Reshaping a minibinder against a transcriptional repressor

The target is a transcriptional repressor from Acholeplasmataceae: MRMTKNRKIVLNLLKQAKKPLSAEDIANELIKDKIDLSTIYRSLDYFDDNNLLLRFHFNNKSYYILNSSNHHHYFVCTNCLSMHEIECYLKDTLEALKTKNNFTVTNHEINIYGLCDICSNL

The starting design is an 82-residue minibinder: GNSSSEETKRAFFRLKIEKNGPVEVDIEIEKKKSKDGPEVDITIYIFIYSKGKLTLEDIQEIVKEVFENPEVKDFLEKFLSQ

Modelled complex:
Amino acid sequence: MRMTKNRKIVLNLLKQAKKPLSAEDIANELIKDKIDLSTIYRSLDYFDDNNLLLRFHFNNKSYYILNSSNHHHYFVCTNCLSMHEIECYLKDTLEALKTKNNFTVTNHEINIYGLCDICSNL
Amino acid sequence: GNSSSEETKRAFFRLKIEKNGPVEVDIEIEKKKSKDGPEVDITIYIFIYSKGKLTLEDIQEIVKEVFENPEVKDFLEKFLSQ
């Protein structure tokens, strides 16, 4: 894996992030580093190709968070776009199936959509 | 080298359940053989069409019930045991 100066800066931002970020979010955070949007997209594509990111699409935007061993999944409100961490229940199901079958999970995505408690009252 | 005859198997599963409104579940799963054993890629969409106030805890319970649903478990078990 090749780590340029700009890739290190973007990766460090993602390591410190407390929520998924869009490319525009990353650009706004890195204005002082003078890293343009095209460089951010290339860095995100590079990290995604190397399985370093969880990526999901919503409302014509992509959002990114580091792919950690803790299996972070998100519920996304379709009205206000708030994002809420959800426990991974797929892992337990897959582990039970491995007692009879040999396989490796190379990727899993769980995309959960609906209205949050605030927006469901409007 | 490695000349693998990659046989790729794909399956799609759709389920609709009722939990204070419709809940739609789409599962896409792919299994391919490789020299290091079968490799699996899974993508799941869960759409929750609430007809009332749902807390985050309610949403977590709905997601848990999706993965505990016998039809979901049977689908995954059948595909992965092939």

The binder's third strand pairs with the target through backbone hydrogen bonds, from target Thr104 to Tyr113. Its helices cover a hydrophobic patch alongside, which includes target Ile86, Tyr89, Leu90 and Leu97. All structures and effects on binding here come from computation, not experiment.

Trial 1 introduces I46Y, V63D and K64W, and predicted affinity falls. Position 46 loses its packing against target Ile112 and its backbone bond to Tyr113, while positions 63 and 64 leave target Tyr89. Placing aspartate beside target Leu90 may be costly, since a charge there would have to shed water, but any of the substitutions could be responsible.

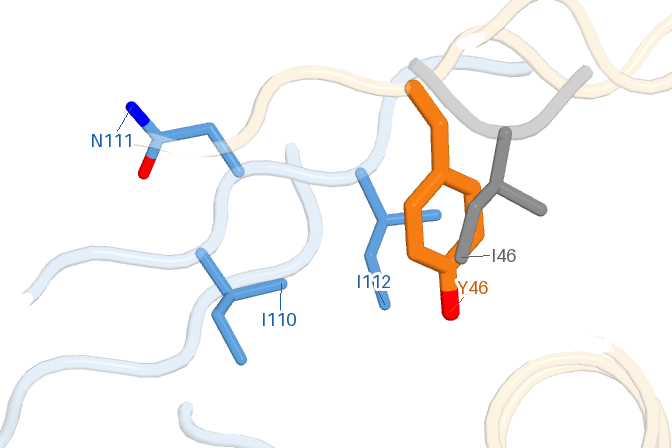
I46Y beside target Ile110, Asn111 and Ile112, with the old side chain gray, the new one orange and target residues blue. The close-ups each come from a single predicted structure, whose polar contacts are dashed; the text goes by what most predictions agree on, which may be fewer bonds.

In trial 2, E39R, V40E and I59L loosen modelled binding. Binder Arg39 and Leu59 keep their predecessors' partners, but position 40 gives up target Phe103 and a backbone bond to Thr104. Glutamate may be a poor neighbour for that aromatic ring.

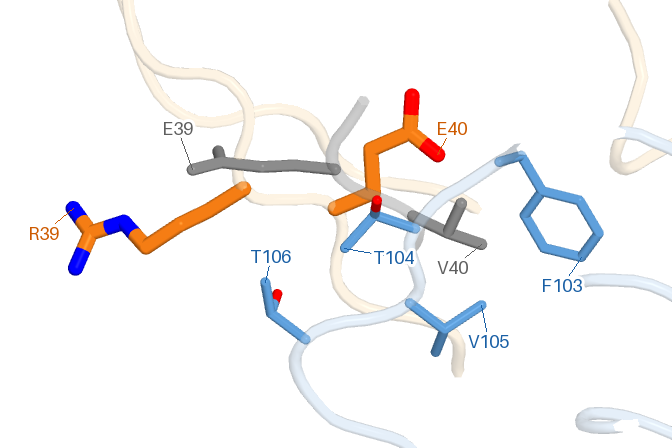
V40E and E39R along target Phe103 to Thr106.

The D41N variant of trial 3 is predicted to bind about the same. Aspartate's hydrogen bond to target Asn107 gives way to a glancing contact, so the bond appears dispensable. Ties are not carried forward.

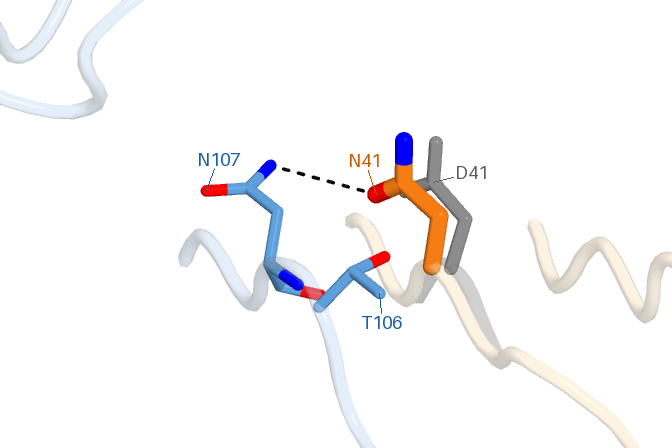
D41N near target Thr106 and Asn107.

With I46E, T55R and Q60M applied in trial 4, binding is expected to weaken. The binder shifts, and the backbone bonds of position 46 slide from target Asn111 and Tyr113 to Glu109 and Asn111. Binder Met60 only grazes target Tyr89, and position 55 still has no steady partner. A charge at 46 may be unwelcome against target Ile112.

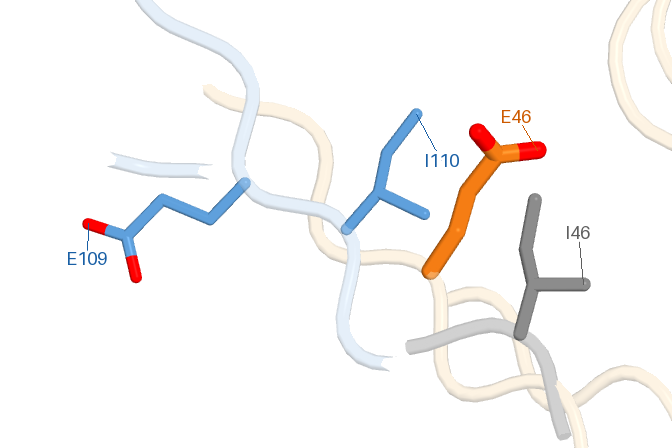
I46E near target Glu109 and Ile110, with the old binder laid onto the new pose.

Trial 5 assesses Y45F, F47Y and E77Q, and the modelled binder performs like the working design. Position 45 keeps target Asn111 but loses Tyr113, while positions 47 and 77 stay against target Tyr113 and Leu97, respectively. Both aromatic swaps retain a ring, which may explain the tolerance.

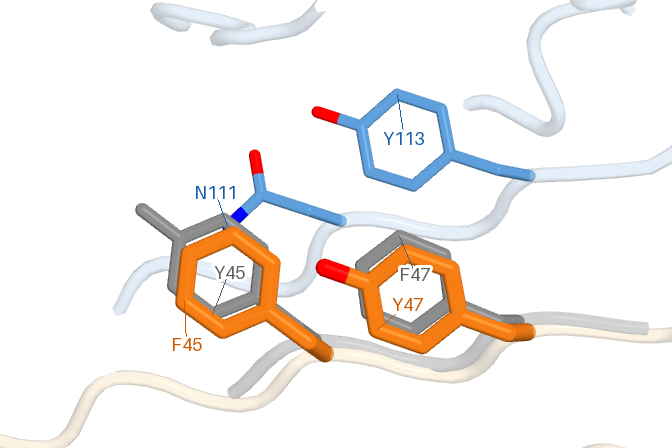
Y45F and F47Y beside target Asn111 and Tyr113.

Judged against the working design, E77Y in trial 6 leaves predicted binding unchanged. The tyrosine keeps target Leu97 and also reaches Lys100. The binder's strand gains hydrogen bonds, but its Ile44 loses target Ile110, and the exchange brings no net benefit.

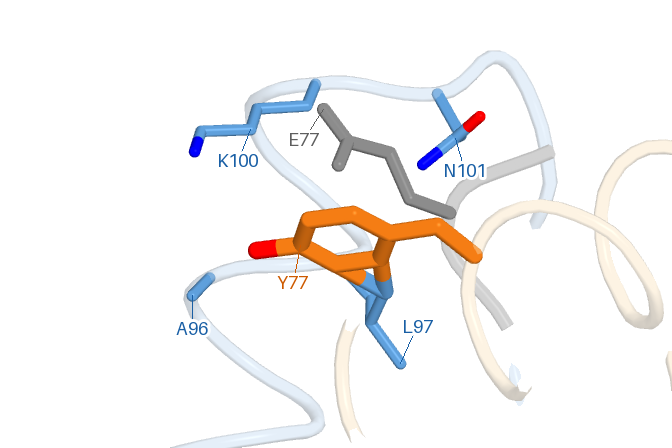
E77Y near target Leu97 and Lys100.

With F67Y, L76P and L80I introduced in trial 7, predicted affinity drops sharply. The pose shifts: position 67 leaves target Tyr89, Leu90 and Ile110 for Leu94 and Leu97. Binder Pro76 and Ile80 lie against target Phe103, which binder Pro38 abandons. A buried hydroxyl or a helix disrupted by proline could each account for the loss.

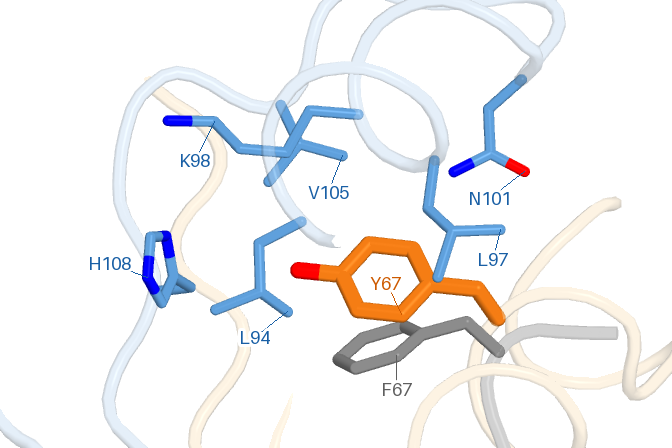
F67Y near target Leu94 and Leu97, with the old binder laid onto the new pose.

In trial 8, L56F and K64E preserve modelled binding. Position 56 still meets target His84, and position 64 rests on target Tyr89 despite its reversed charge. That contact probably relies on the side chain's carbon stem more than its tip.

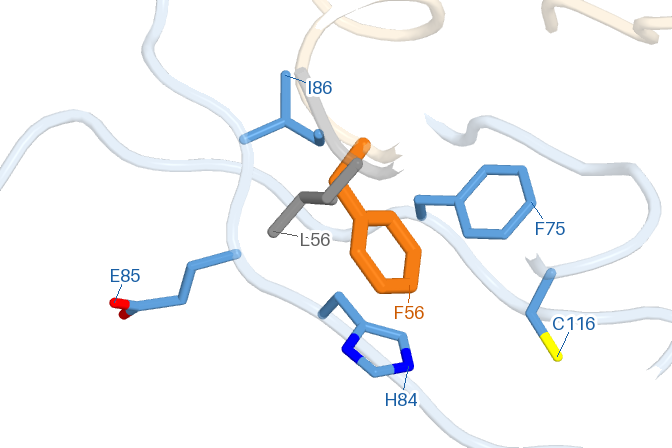
L56F near target Phe75, His84 and Ile86.

The K53R variant of trial 9 is predicted to bind much as before. Arginine forms a salt bridge with target Asp117 and lets go of Asn121. Water competes for such charged partners, which may be why the bridge adds nothing evident.

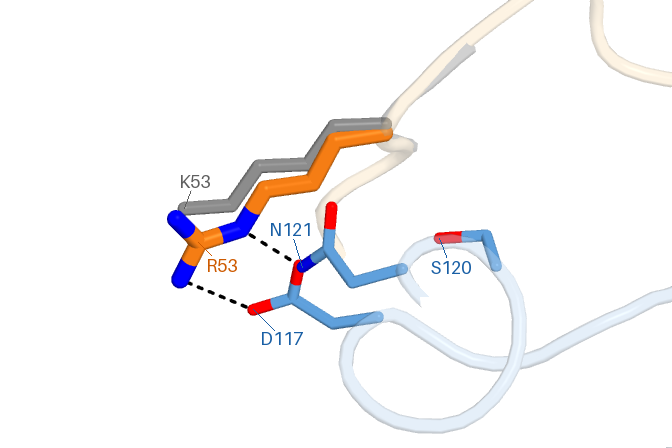
K53R near target Asp117, Ser120 and Asn121.

With V40Q, K53N and K64V applied in trial 10, binding is expected to hold. Binder Gln40 trades target Phe103 for Val105 but, unlike the earlier glutamate, keeps the backbone bond to Thr104. Strand pairing may matter more here than touching the ring. Binder Asn53 hydrogen-bonds to target Ser120, and position 64 stays on target Tyr89.

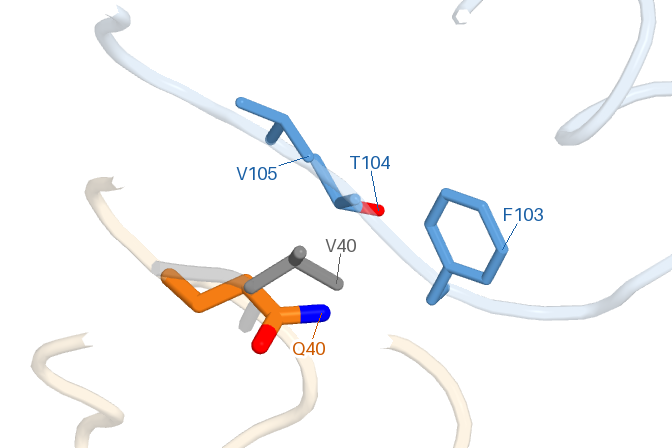
V40Q beside target Phe103, Thr104 and Val105.

Trial 11 tests P38E and Q60I, and the binder matches the working design in the model. Position 38 loses target Phe103 while retaining its backbone bond to Thr104, echoing the previous trial. Isoleucine at 60 takes over glutamine's contact with target Ile86.

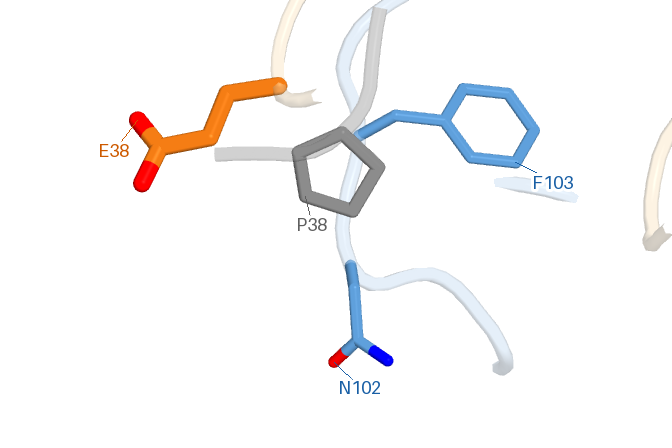
P38E near target Asn102 and Phe103.

Compared with the working design, K64Q and E77D in trial 12 make no difference to predicted binding. The contacts with target Tyr89 and Leu97 persist, and binder Asp77 adds a hydrogen bond to target Asn101. The starting sequence remains the working design.

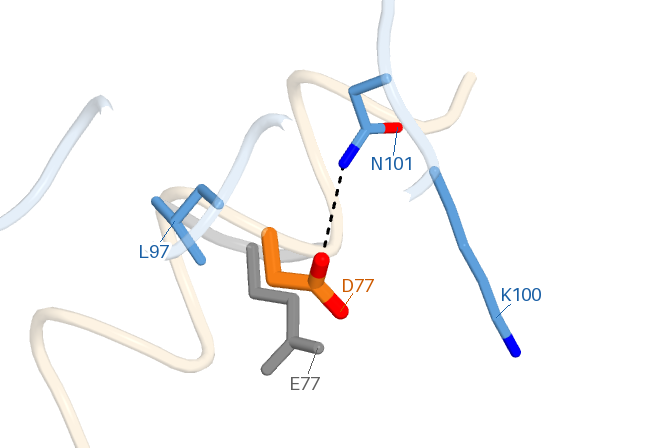
E77D near target Leu97, Lys100 and Asn101.

With T43E and V63G introduced in trial 13, predicted affinity rises. Glycine only brushes target Tyr89 and Ile112, where valine was packed. However, binder Ile48 and Ile59 now reach target Ile112, and the backbone of binder Gln60 hydrogen-bonds to target Tyr89. Removing the side chain may let the helix settle closer. Binder Glu43 sits near the like charge of target Glu109, which offers no obvious explanation for a gain. Neither substitution is tested alone, and both enter the working design.

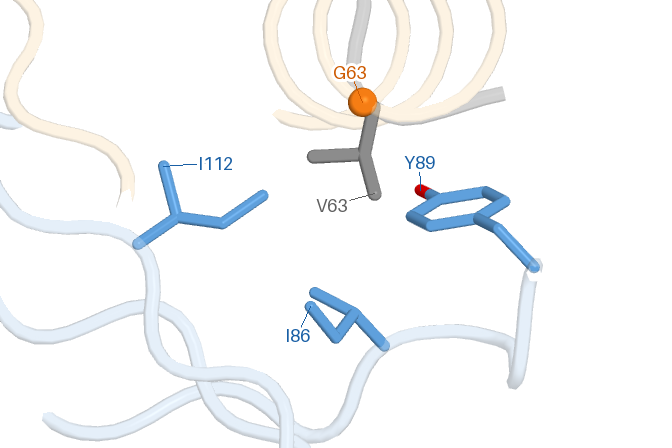
V63G near target Ile86, Tyr89 and Ile112.

Engineered into that design in trial 14, Y45K tightens modelled binding. Lysine keeps the contact with target Tyr113 and hydrogen-bonds to the backbone of target His57. Its positive charge might also ease repulsion between binder Glu43 and target Glu109, though no salt bridge appears. The substitution is kept.

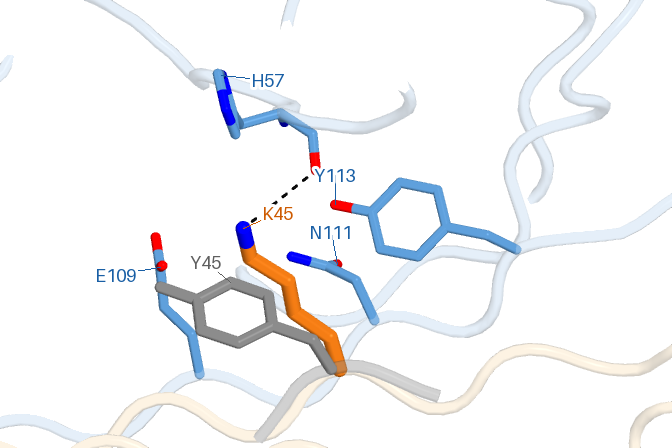
Y45K near target His57, Glu109 and Tyr113.

The I48L, Q60M and K64R variant of trial 15 is predicted to bind better. The local contacts do not explain why: position 48 keeps target Ile112 and Tyr113, positions 60 and 64 keep target Tyr89, and position 60 loses target Ile86. Farther away, binder Ile42 gains target Leu90, Leu94 and His108, suggesting a snugger fit, even as binder Lys45 loses its bond to target His57. All three substitutions carry forward.

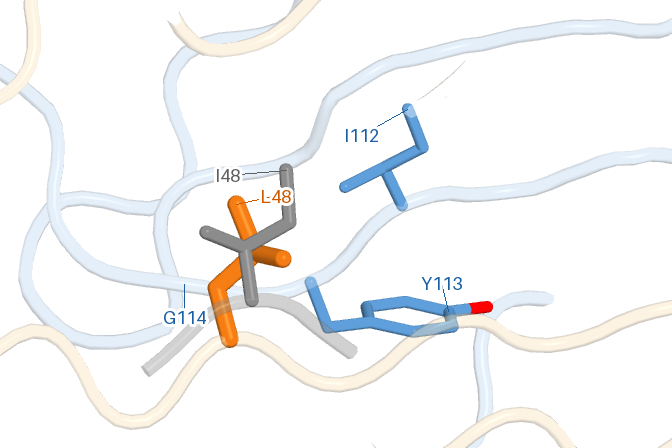
I48L beside target Ile112, Tyr113 and Gly114.

With S81Y applied in trial 16, binding is expected to stay level. Tyrosine lies against target Leu97 and Lys100, where serine made little contact, but binder Ile42, Glu77 and Leu80 each lose some packing. The changes may cancel, and the substitution is left out.

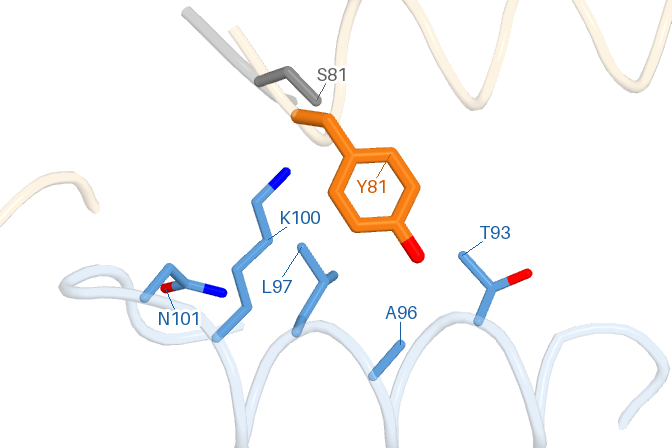
S81Y near target Leu97 and Lys100.

The best design comes from trial 15 and carries T43E, Y45K, I48L, Q60M, V63G and K64R. It is predicted to bind far better than the start, with a confidently modelled interface.

Its sequence is: GNSSSEETKRAFFRLKIEKNGPVEVDIEIEKKKSKDGPEVDIEIKIFLYSKGKLTLEDIMEIGREVFENPEVKDFLEKFLSQ

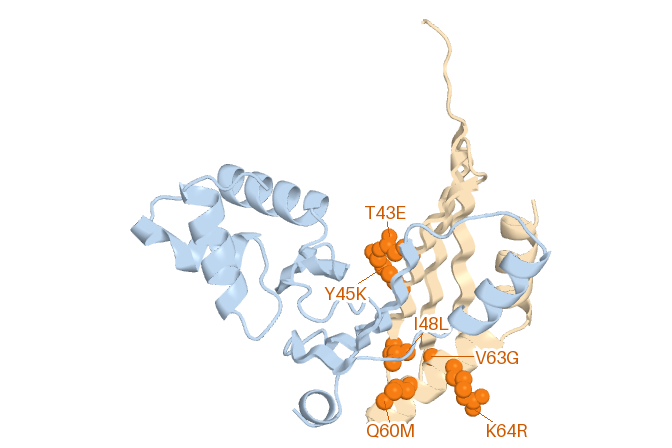
The final complex, with the target pale blue, the binder pale orange and side chains that differ from the start as orange spheres.

Against this target, the predictions favor a binder strand paired in register from target Thr104 to Tyr113. Aliphatic side chains at binder positions 42, 44, 46 and 48 cover target Leu90, Leu94, Ile110 and Ile112, while binder Leu56, Ile59, Phe67 and Leu80 extend the hydrophobic face from the helices. Lysine is favored at binder position 45, at least alongside Glu43 and Gly63. Those two are supported only as a pair, and Leu48, Met60 and Arg64 only as a group.

Binder positions 53, 64 and 77 accept varied side chains, and extra polar bonds or aromatic bulk at the rim bring no predicted gain. The predictions disfavor combinations that put tyrosine or glutamate at 46, an acid at 40 or 63, or tyrosine at 67 together with proline at 76. Each of these also disturbs the backbone pairing, which looks like the first thing to protect.